Target, a bacterial DUF6922 domain-containing protein: MQLSNTAFWDVDMAKMDEDQHADFIIARVFQYGLMSDIKAVIKHYDAQTINQALKNYRGLNRQTVNFAKVLGYL

Starting antibody Fv, heavy and light variable domains: VH: EVKLEESGAELVRPGASVTLSCAASGYSFTDFPLHWVKQPPVGGLEWIGTLSPSSGNTAYNQNFKGRATLTADKSSSTAYMELRSLTSEDSAVYYCTRPDLSRVESHWTPAIHYWGQGTSVTVSS VL: DIQMTQSPSSLSASLGGKVTITCQSSQDVNLNLGWYQHKPGKGPRLLIHYADTLQPDIPSRFSGSGSGRDYSFSISNLEPEDTATYYCLQNDGPPLTFGAGTKLELK

Co-folded model of the target and the binder:
């Protein structure tokens, strides 16, 4: 999965585990990522994984929650 | 034990440049970015920027863009910050810091966790 | 940039007492807020991350709360070692921004 560094100013992207840290990756990309990053996440993870990640993430801003609802993940 | 050891105090003239170092130990240097933070004698702390040792990618606070340069040497596990065109307003203590990803009950989240002891820079007028 | 307004700027308090420090952000920081203790000659020490999560080695007399733009930090059962400057930090987005700090002195 190829992501820009736009959403990851405070972590090393090369050391993120796509399975272990999926909730963090999905939430950061939905909240701060480029549209290309969002497309990459949607392609890589299934809808159930995205739904669970966003549903359980405490710190989503309102804009991200609304965006996710429009796309059908929340 | 994670340790960030910063270089010693600096006394420099206005207009000069200074390079500060931060030697990391107790973890794999390329696994985490390093941030730099300014503590002026008066006022609060100010974030300068971040560097990923693995990729070389940087991000800077706009207030320091063009004057600060962050680099790293993987072979010595050491991060560097160069500040150019120093003025008396640059007199401060400078910290290097490292984040950590930690599990809060429901998900992973980052926090700025490890800090060096700080390097004092004095710009003589 | 997200501005953090921390108050008060200084406090004097008695051993065994309780103090509360607040930070207000110029926009929602979505729980991405940490509290730090800073003593002269040392780097800041993380006490609480994600608004309310206590670091493993930090005594439970330290606590944090809040959401949105309004966050609070409290120390109960004050001990002499609590003399320090305390800062909040938002990590909701770059640039990372700090409160101006609160100097705490025990009498």
């Amino acid at each position: 999965m190829q992501l820009s560094n736009t959403a990851f100013w405070d972590v090393d992207m090369a050391k993120m585990d796509e399975d272990q840290h999926a909730d963090f990756i999905i939430a950061r990309v939905f909240q701060y990522g480029l549209m290309s990053d969002i497309k990459a996440v949607i392609k890589h993870y299934d809808a159930q994984t995205i739904n669970q990640a966003l549903k359980n993430y405490r710190g989503l801003n309102r804009q991200t929650v609304n965006f996710a609802k429009v796309l059908g993940y929340l | 034990e994670v340790k960030l050891e910063e270089s010693g105090a600096e006394l420099v003239r206005p207009g000069a440049s200074v390079t500060l170092s931060c030697a990391a130990s107790g973890y794999s240097f390329t696994d985490f970015p390093l941030h730099w933070v300014k503590q002026p004698p008066v006022g609060g702390l100010e974030w300068i920027g971040t560097l990923s040792p693995s990729s070389g990618n940087t991000a800077y606070n706009q207030n320091f863009k063009g004057r600060a340069t962050l680099t790293a040497d993987k072979s010595s596990s050491t991060a560097y910050m160069e500040l150019r065109s120093l003025t008396s307003e640059d007199s401060a203590v400078y910290y290097c810091t490292r984040p950590d990803l930690s599990r809060v009950e429901s998900h992973w989240t980052p926090a700025i966790h490890y800090w060096g002891q700080g390097t004092s820079v004095t710009v003589s007028s | 940039d997200i501005q953090m307004t921390q108050s008060p700027s200084s406090l004097s308090a008695s051993l065994g007492g309780k103090v509360t420090i607040t930070c207000q952000s110029s926009q929602d920081v979505n729980l991405n807020l940490g509290w730090y203790q800073h003593k002269p000659g040392k780097g800041p020490r993380l006490l609480i991350h994600y608004a309310d999560t206590l670091q493993p080695d930090i005594p439970s007399r330290f606590s944090g709360s809040g959401s949105g733009r309004d966050y609070s930090f409290s120390i109960s059962n004050l001990e002499p070692e609590d003399t320090a400057t305390y800062y909040c930090l938002q990590n909701d987005g770059p640039p990372l921004t700090f409160g101006a700090g609160t100097k705490l002195e025990l009498k």

The site combined target loop residues, including Trp9 to Asp12 and Tyr57 to Asn61, with helical residues such as Asp23, Phe24 and Tyr32. Heavy CDR-H3 reached across the middle, CDR-H1 and CDR-H2 lay near target Asp12, and the light chain met target Trp9, Tyr32 and Arg58. Numbering runs sequentially along each chain, and binder residues are marked heavy or light. All structures and binding changes here were computed, not measured.

## Design 1: light 91

Taken on its own, light Asn91→Ile appeared to disfavor predicted binding. The asparagine had hydrogen-bonded to target Trp9 and Asp10, which isoleucine's hydrocarbon side chain cannot do. That may explain the loss, although the variant could not be placed reliably on the target.

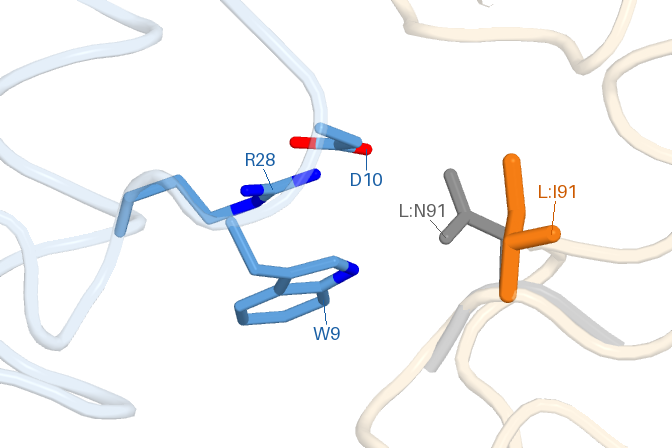
Light Asn91→Ile near target Trp9, Asp10 and Arg28, with the old side chain gray, the new one orange and the target blue. The close-ups each come from a single predicted structure, whose polar contacts are dashed; only those that persist from model to model count as bonds in the text.

## Design 2: heavy 106 and light 52

Our model estimated that heavy Ser106→Arg/light Asp52→Thr diminished binding. The serine had hydrogen-bonded to the backbone of target Asn56, and the aspartate had formed a salt bridge with target Arg58. Removing a negative charge and adding a positive one near that arginine was plausibly unfavorable, but no dependable pose emerged, and neither swap was tested alone.

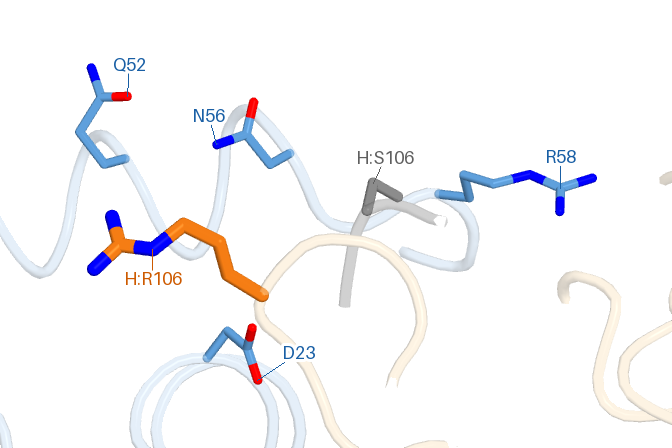
Heavy Ser106→Arg, laid onto the earlier design's pose, with target Asp23, Asn56 and Arg58.

## Design 3: light 30 and 91

The binder was altered by light Asn30→Tyr/Asn91→Tyr, and its predicted grip loosened. Light Asn30 had rested against target Gly59 and Asn61, while light Asn91 bonded to Trp9 and Asp10. Large rings may not have fitted these spaces, though the new placement was uncertain.

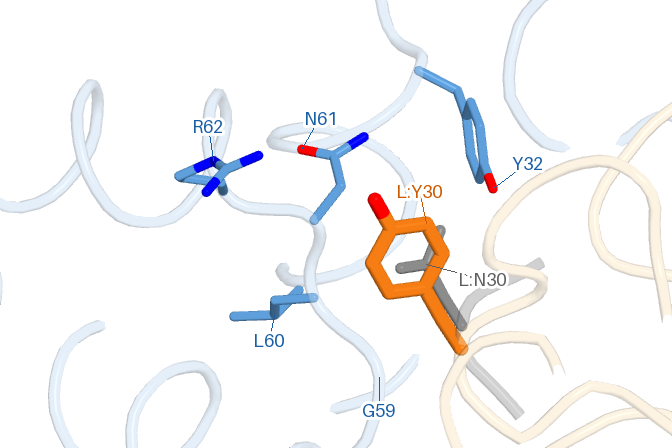
Light Asn30→Tyr beside target Tyr32, Gly59 and Asn61.

## Design 4: heavy 106 and light 30

Binding-wise, the heavy Ser106→Phe/light Asn30→Asp variant was predicted to be impaired. Phenylalanine lacks the hydroxyl that serine offered near the target Asn56 backbone, and aspartate brought a charge to the contact with target Gly59 and Asn61. Either could have mattered, and the modelled complex was too uncertain to say which.

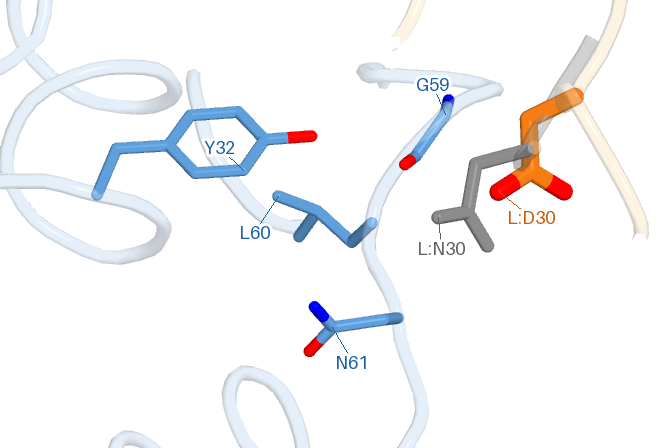
Light Asn30→Asp beside target Gly59, Leu60 and Asn61.

## Design 5: heavy 101

By itself, heavy Leu101→Asp appeared to work against binding in the model. Leucine had nestled against target Val11, His21 and Phe24, a largely nonpolar patch. No trustworthy pose was found, but burying a carboxylate there would probably cost its bound water and return little.

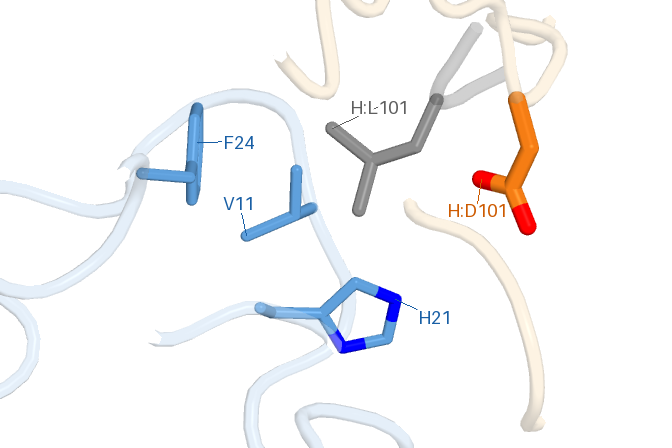
Heavy Leu101→Asp with target Val11, His21 and Phe24.

## Design 6: heavy 33 and 108

Our model estimated that heavy Pro33→Asn/Trp108→Tyr boosted binding, and this became the running best. Proline had simply lain against target Val11 and Asp12, whereas asparagine contacted Asp10 and Val11 and hydrogen-bonded to the Trp9 backbone. Tyrosine preserved tryptophan's packing on target Gln20 and His21 and still bonded to Gln20, while its backbone bond moved from Tyr57 to Asp23. Light Leu96 also gained contact with target Trp9, and heavy Pro110 lost Asp10. Better polar pairing may have helped, but the credit belongs to the pair.

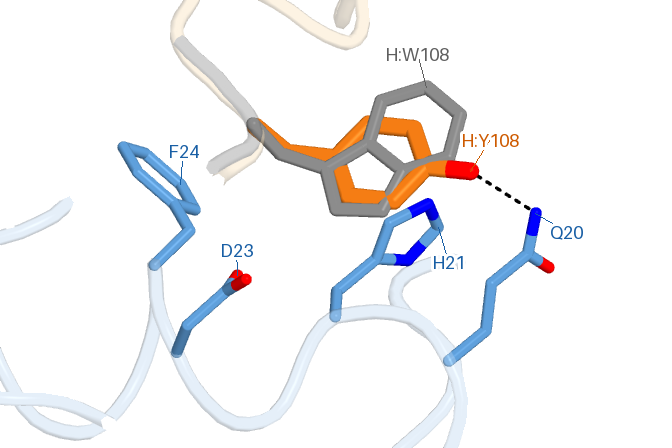
Heavy Trp108→Tyr with target Gln20, His21, Asp23 and Phe24.

## Design 7: heavy 100 and light 93

With heavy Asp100→Gln/light Gly93→Leu, the predicted grip tightened, and both swaps were carried forward. Glycine had only grazed target Trp9, while leucine supplied a nonpolar side chain that settled against target Tyr32. This added packing is a tempting explanation. Heavy position 100 made no lasting target contact in either form, yet removing its charge could also have contributed.

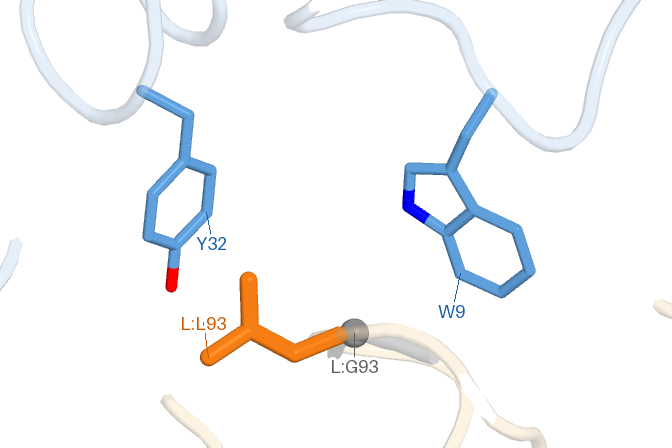
Light Gly93→Leu with target Trp9 and Tyr32.

## Design 8: light 92 and 94

In predicted binding, the light Asp92→Asn/Pro94→Val variant was severely impaired. The aspartate had hydrogen-bonded to and packed against target Tyr32, and the proline had lain against Trp9. Asparagine removes a charge and valine frees the backbone, so these modest-looking swaps may have unsettled CDR-L3. The variant had no reliable pose against which to check this.

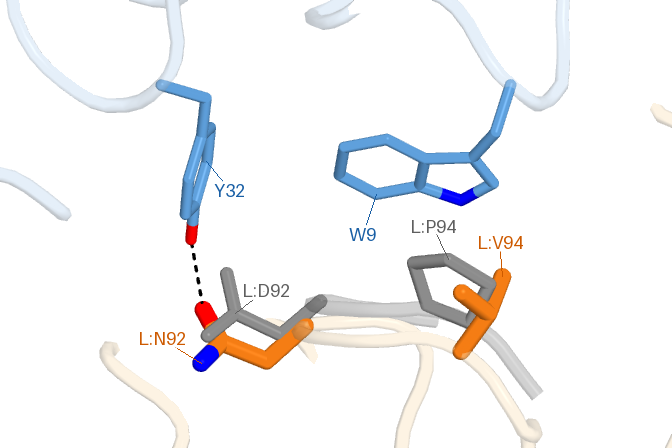
Light Asp92→Asn/Pro94→Val with target Trp9 and Tyr32.

## Design 9: heavy 32

Taken on its own, heavy Phe32→His appeared to favor predicted binding strongly, and it joined the running best. Phenylalanine had brushed target Asp12 and Lys15, and histidine brushed only Asp12, so direct contacts explained little. Elsewhere, heavy Leu101 gained packing on target Val11 and heavy Pro110 regained Asp10. The smaller, more polar ring may have let CDR-H3 seat better.

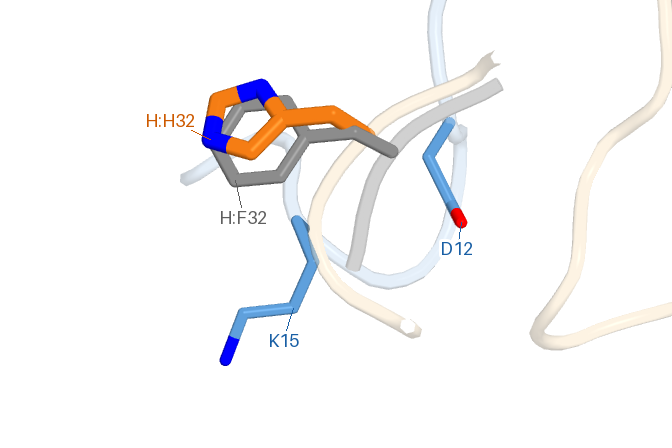
Heavy Phe32→His near target Asp12 and Lys15.

## Design 10: heavy 35 and 54

Our model estimated that heavy His35→Leu/Ser54→Val sharply diminished binding. Histidine had packed against target Asp10 and serine had hydrogen-bonded to Asp12, but their replacements made only glancing contact. Heavy Asn33 gained backbone partners, while packing on target Trp9, Lys15 and Tyr32 was lost elsewhere. Nonpolar side chains were probably poor company for the two aspartates.

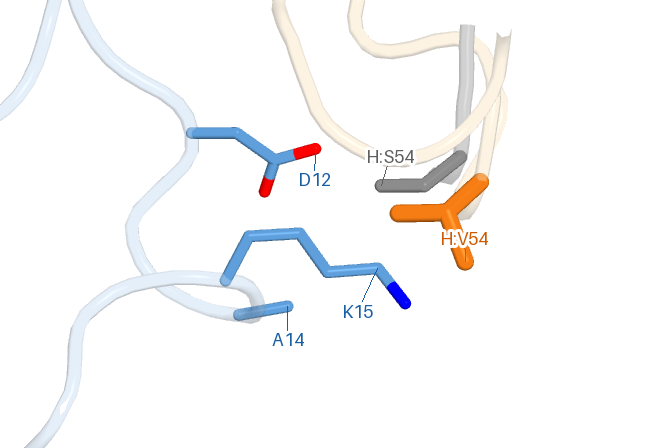
Heavy Ser54→Val near target Asp12, Ala14 and Lys15.

## Design 11: heavy 112

The binder was altered by heavy Ile112→Leu, and its modelled grip loosened greatly. Neither residue held a steady contact with the target. Even so, heavy Trp47, Leu101 and Pro110 lost their packing on target Trp9, Val11 and Asp10 respectively, while heavy His35 and Pro99 gained contacts. Moving the side chain's branch point may have reshaped CDR-H3 from its base.

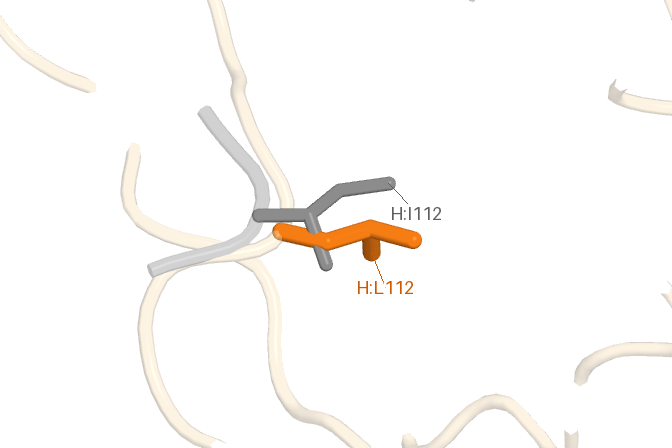
Heavy Ile112→Leu, with no target residue close enough to be drawn.

## Design 12: light 50

Binding-wise, the light Tyr50→His variant was predicted to be much worse. Tyrosine had packed against target Arg58 and hydrogen-bonded to the Gly59 backbone, whereas histidine bonded only to the Arg58 backbone. Neighbors picked up contacts with both residues, but heavy Leu101 lost target Val11. Tyrosine's longer reach and electron-rich ring probably suited the arginine better.

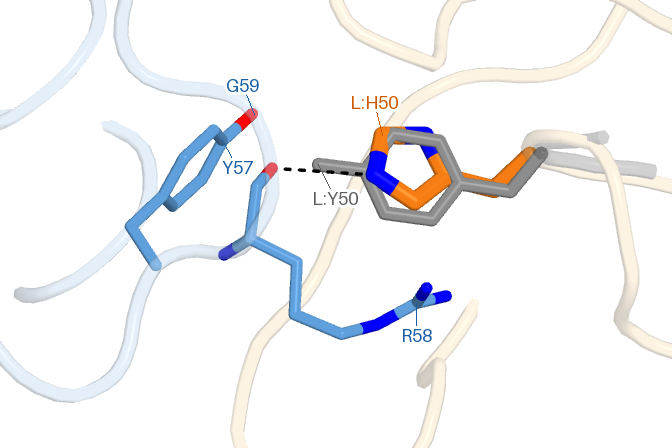
Light Tyr50→His with target Tyr57, Arg58 and Gly59.

## Design 13: heavy 110

Alone, heavy Pro110→Val appeared to favor computed binding, and it was kept. Valine retained proline's packing on target Asp10 and Phe24 but not Val11. Heavy Tyr108 gained a backbone hydrogen bond to target Tyr57, while heavy Asp31 lost packing on Lys15. Releasing the proline ring may have let the loop adjust while keeping a compact nonpolar contact.

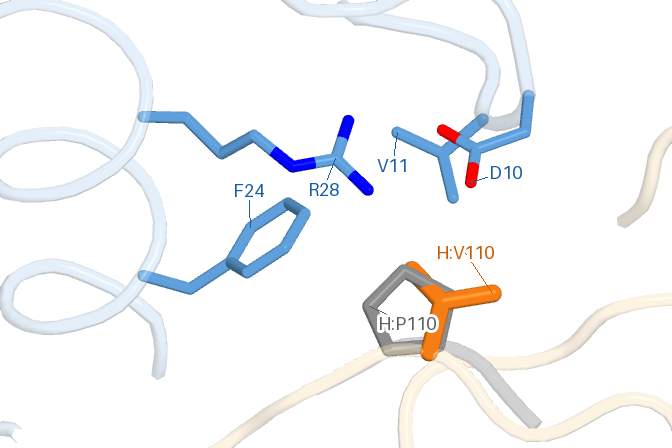
Heavy Pro110→Val with target Asp10, Val11 and Phe24.

## Design 14: heavy 108 and 109

Our model estimated that heavy Tyr108→Pro/Thr109→Ile greatly diminished binding. Proline lay against target Asp23, Phe24 and Tyr57, but gave up tyrosine's contacts with Gln20 and His21 and its backbone bonds to Asp23 and Tyr57. Isoleucine lost threonine's faint touch on Phe24 and Tyr57, and heavy Ser106 lost its bond to target Asn56. Proline has no backbone NH and restricts loop shape, so it is the likelier cause, though it was not isolated.

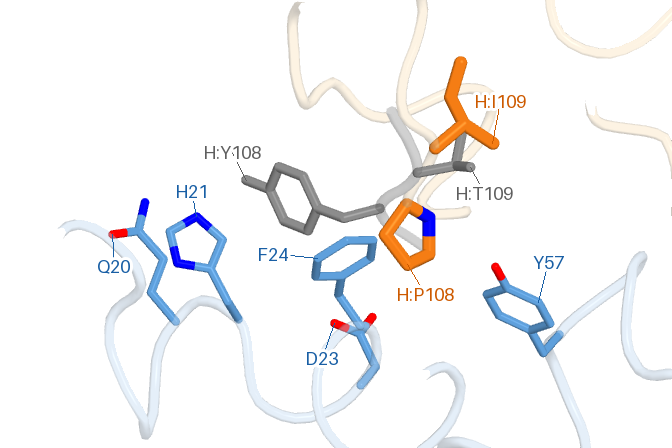
Heavy Tyr108→Pro/Thr109→Ile with target Gln20, His21, Asp23, Phe24 and Tyr57.

## Design 15: light 55

After light Gln55→Ala, the predicted grip stayed about as it was, and the running best stood. Neither side chain engaged the target consistently, which fits a position with little role in binding.

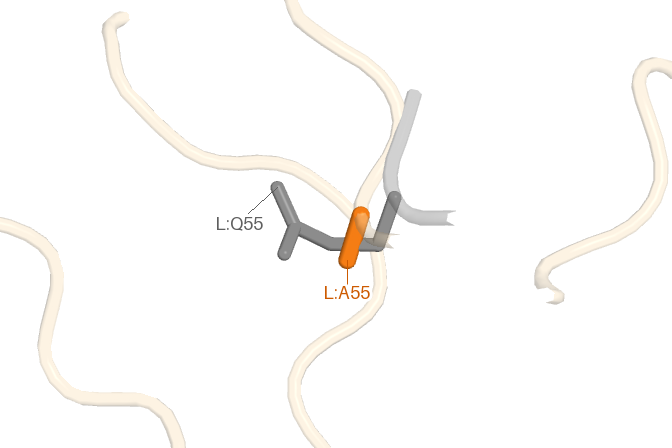
Light Gln55→Ala, with no target residue near enough to be drawn.

## Design 16: light 31 and 92

For binding, the light Leu31→Gln/Asp92→Phe variant was predicted to be impaired. Glutamine kept leucine's packing on target Arg58 and added a hydrogen bond. Phenylalanine lay against target Gln31 and Tyr32 and bonded to Tyr32 through its backbone, but could not offer aspartate's side-chain hydrogen bond. Contacts grew overall, so they did not readily explain the decline, although losing the carboxylate may have mattered.

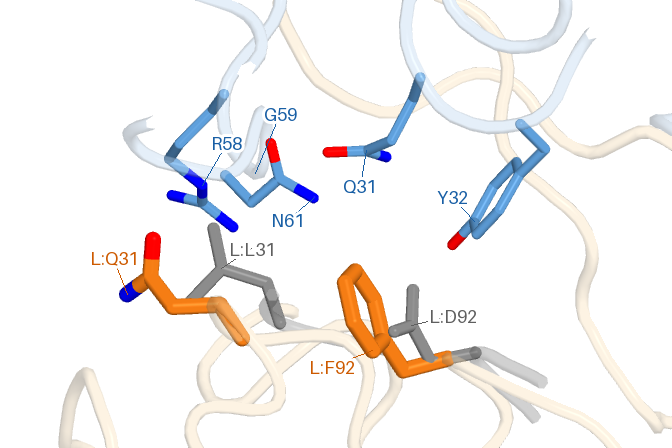
Light Leu31→Gln/Asp92→Phe with target Gln31, Tyr32 and Arg58.

## The final design

Design 13 was the best overall, with a confidently modelled interface and far better predicted binding than the start. It carried heavy Phe32→His/Pro33→Asn/Asp100→Gln/Trp108→Tyr/Pro110→Val and light Gly93→Leu.

Final sequences: VH: EVKLEESGAELVRPGASVTLSCAASGYSFTDHNLHWVKQPPVGGLEWIGTLSPSSGNTAYNQNFKGRATLTADKSSSTAYMELRSLTSEDSAVYYCTRPQLSRVESHYTVAIHYWGQGTSVTVSS VL: DIQMTQSPSSLSASLGGKVTITCQSSQDVNLNLGWYQHKPGKGPRLLIHYADTLQPDIPSRFSGSGSGRDYSFSISNLEPEDTATYYCLQNDLPPLTFGAGTKLELK

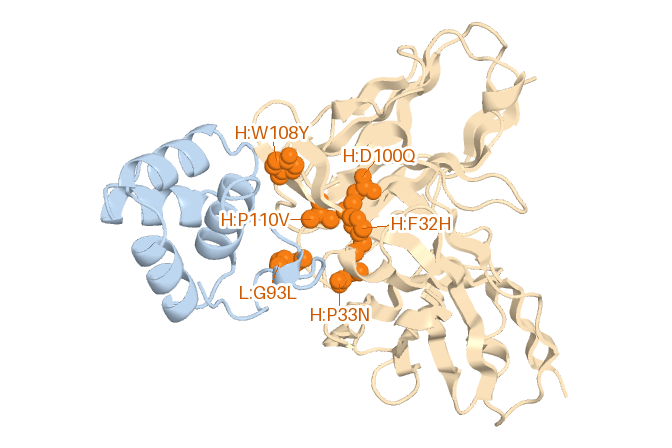
The final complex, with the target pale blue, the binder pale orange and the changed side chains as orange spheres.

## What this target wants

The predictions favored nonpolar packing at the center: heavy Leu101 against target Val11, Met16, His21 and Phe24, and heavy Val110 against Asp10 and Phe24. Heavy Tyr108 supplied a ring and hydrogen bonds around target Gln20 to Asp23, with heavy Arg103, Ser106 and His107 adding polar anchors. Near target Asp10 to Asp12, the favored designs had polar residues at heavy 32, 33, 35 and 54.

On the light chain, the predictions favored Tyr50 and acidic Asp52 against target Arg58, Asp92 and Leu93 against Tyr32, and Pro94 and Leu96 against Trp9. Every design replacing light Asn30 or Asn91 fared worse, although Asn91 was not among the final contacts.

The predictions argued against aspartate at heavy 101, histidine at light 50 and leucine at heavy 112, a position that mattered without steadily touching the target. Paired swaps also cautioned against bulk at heavy 106, proline at heavy 108, nonpolar residues at heavy 35 and 54, and removing the charge at light 52 or 92.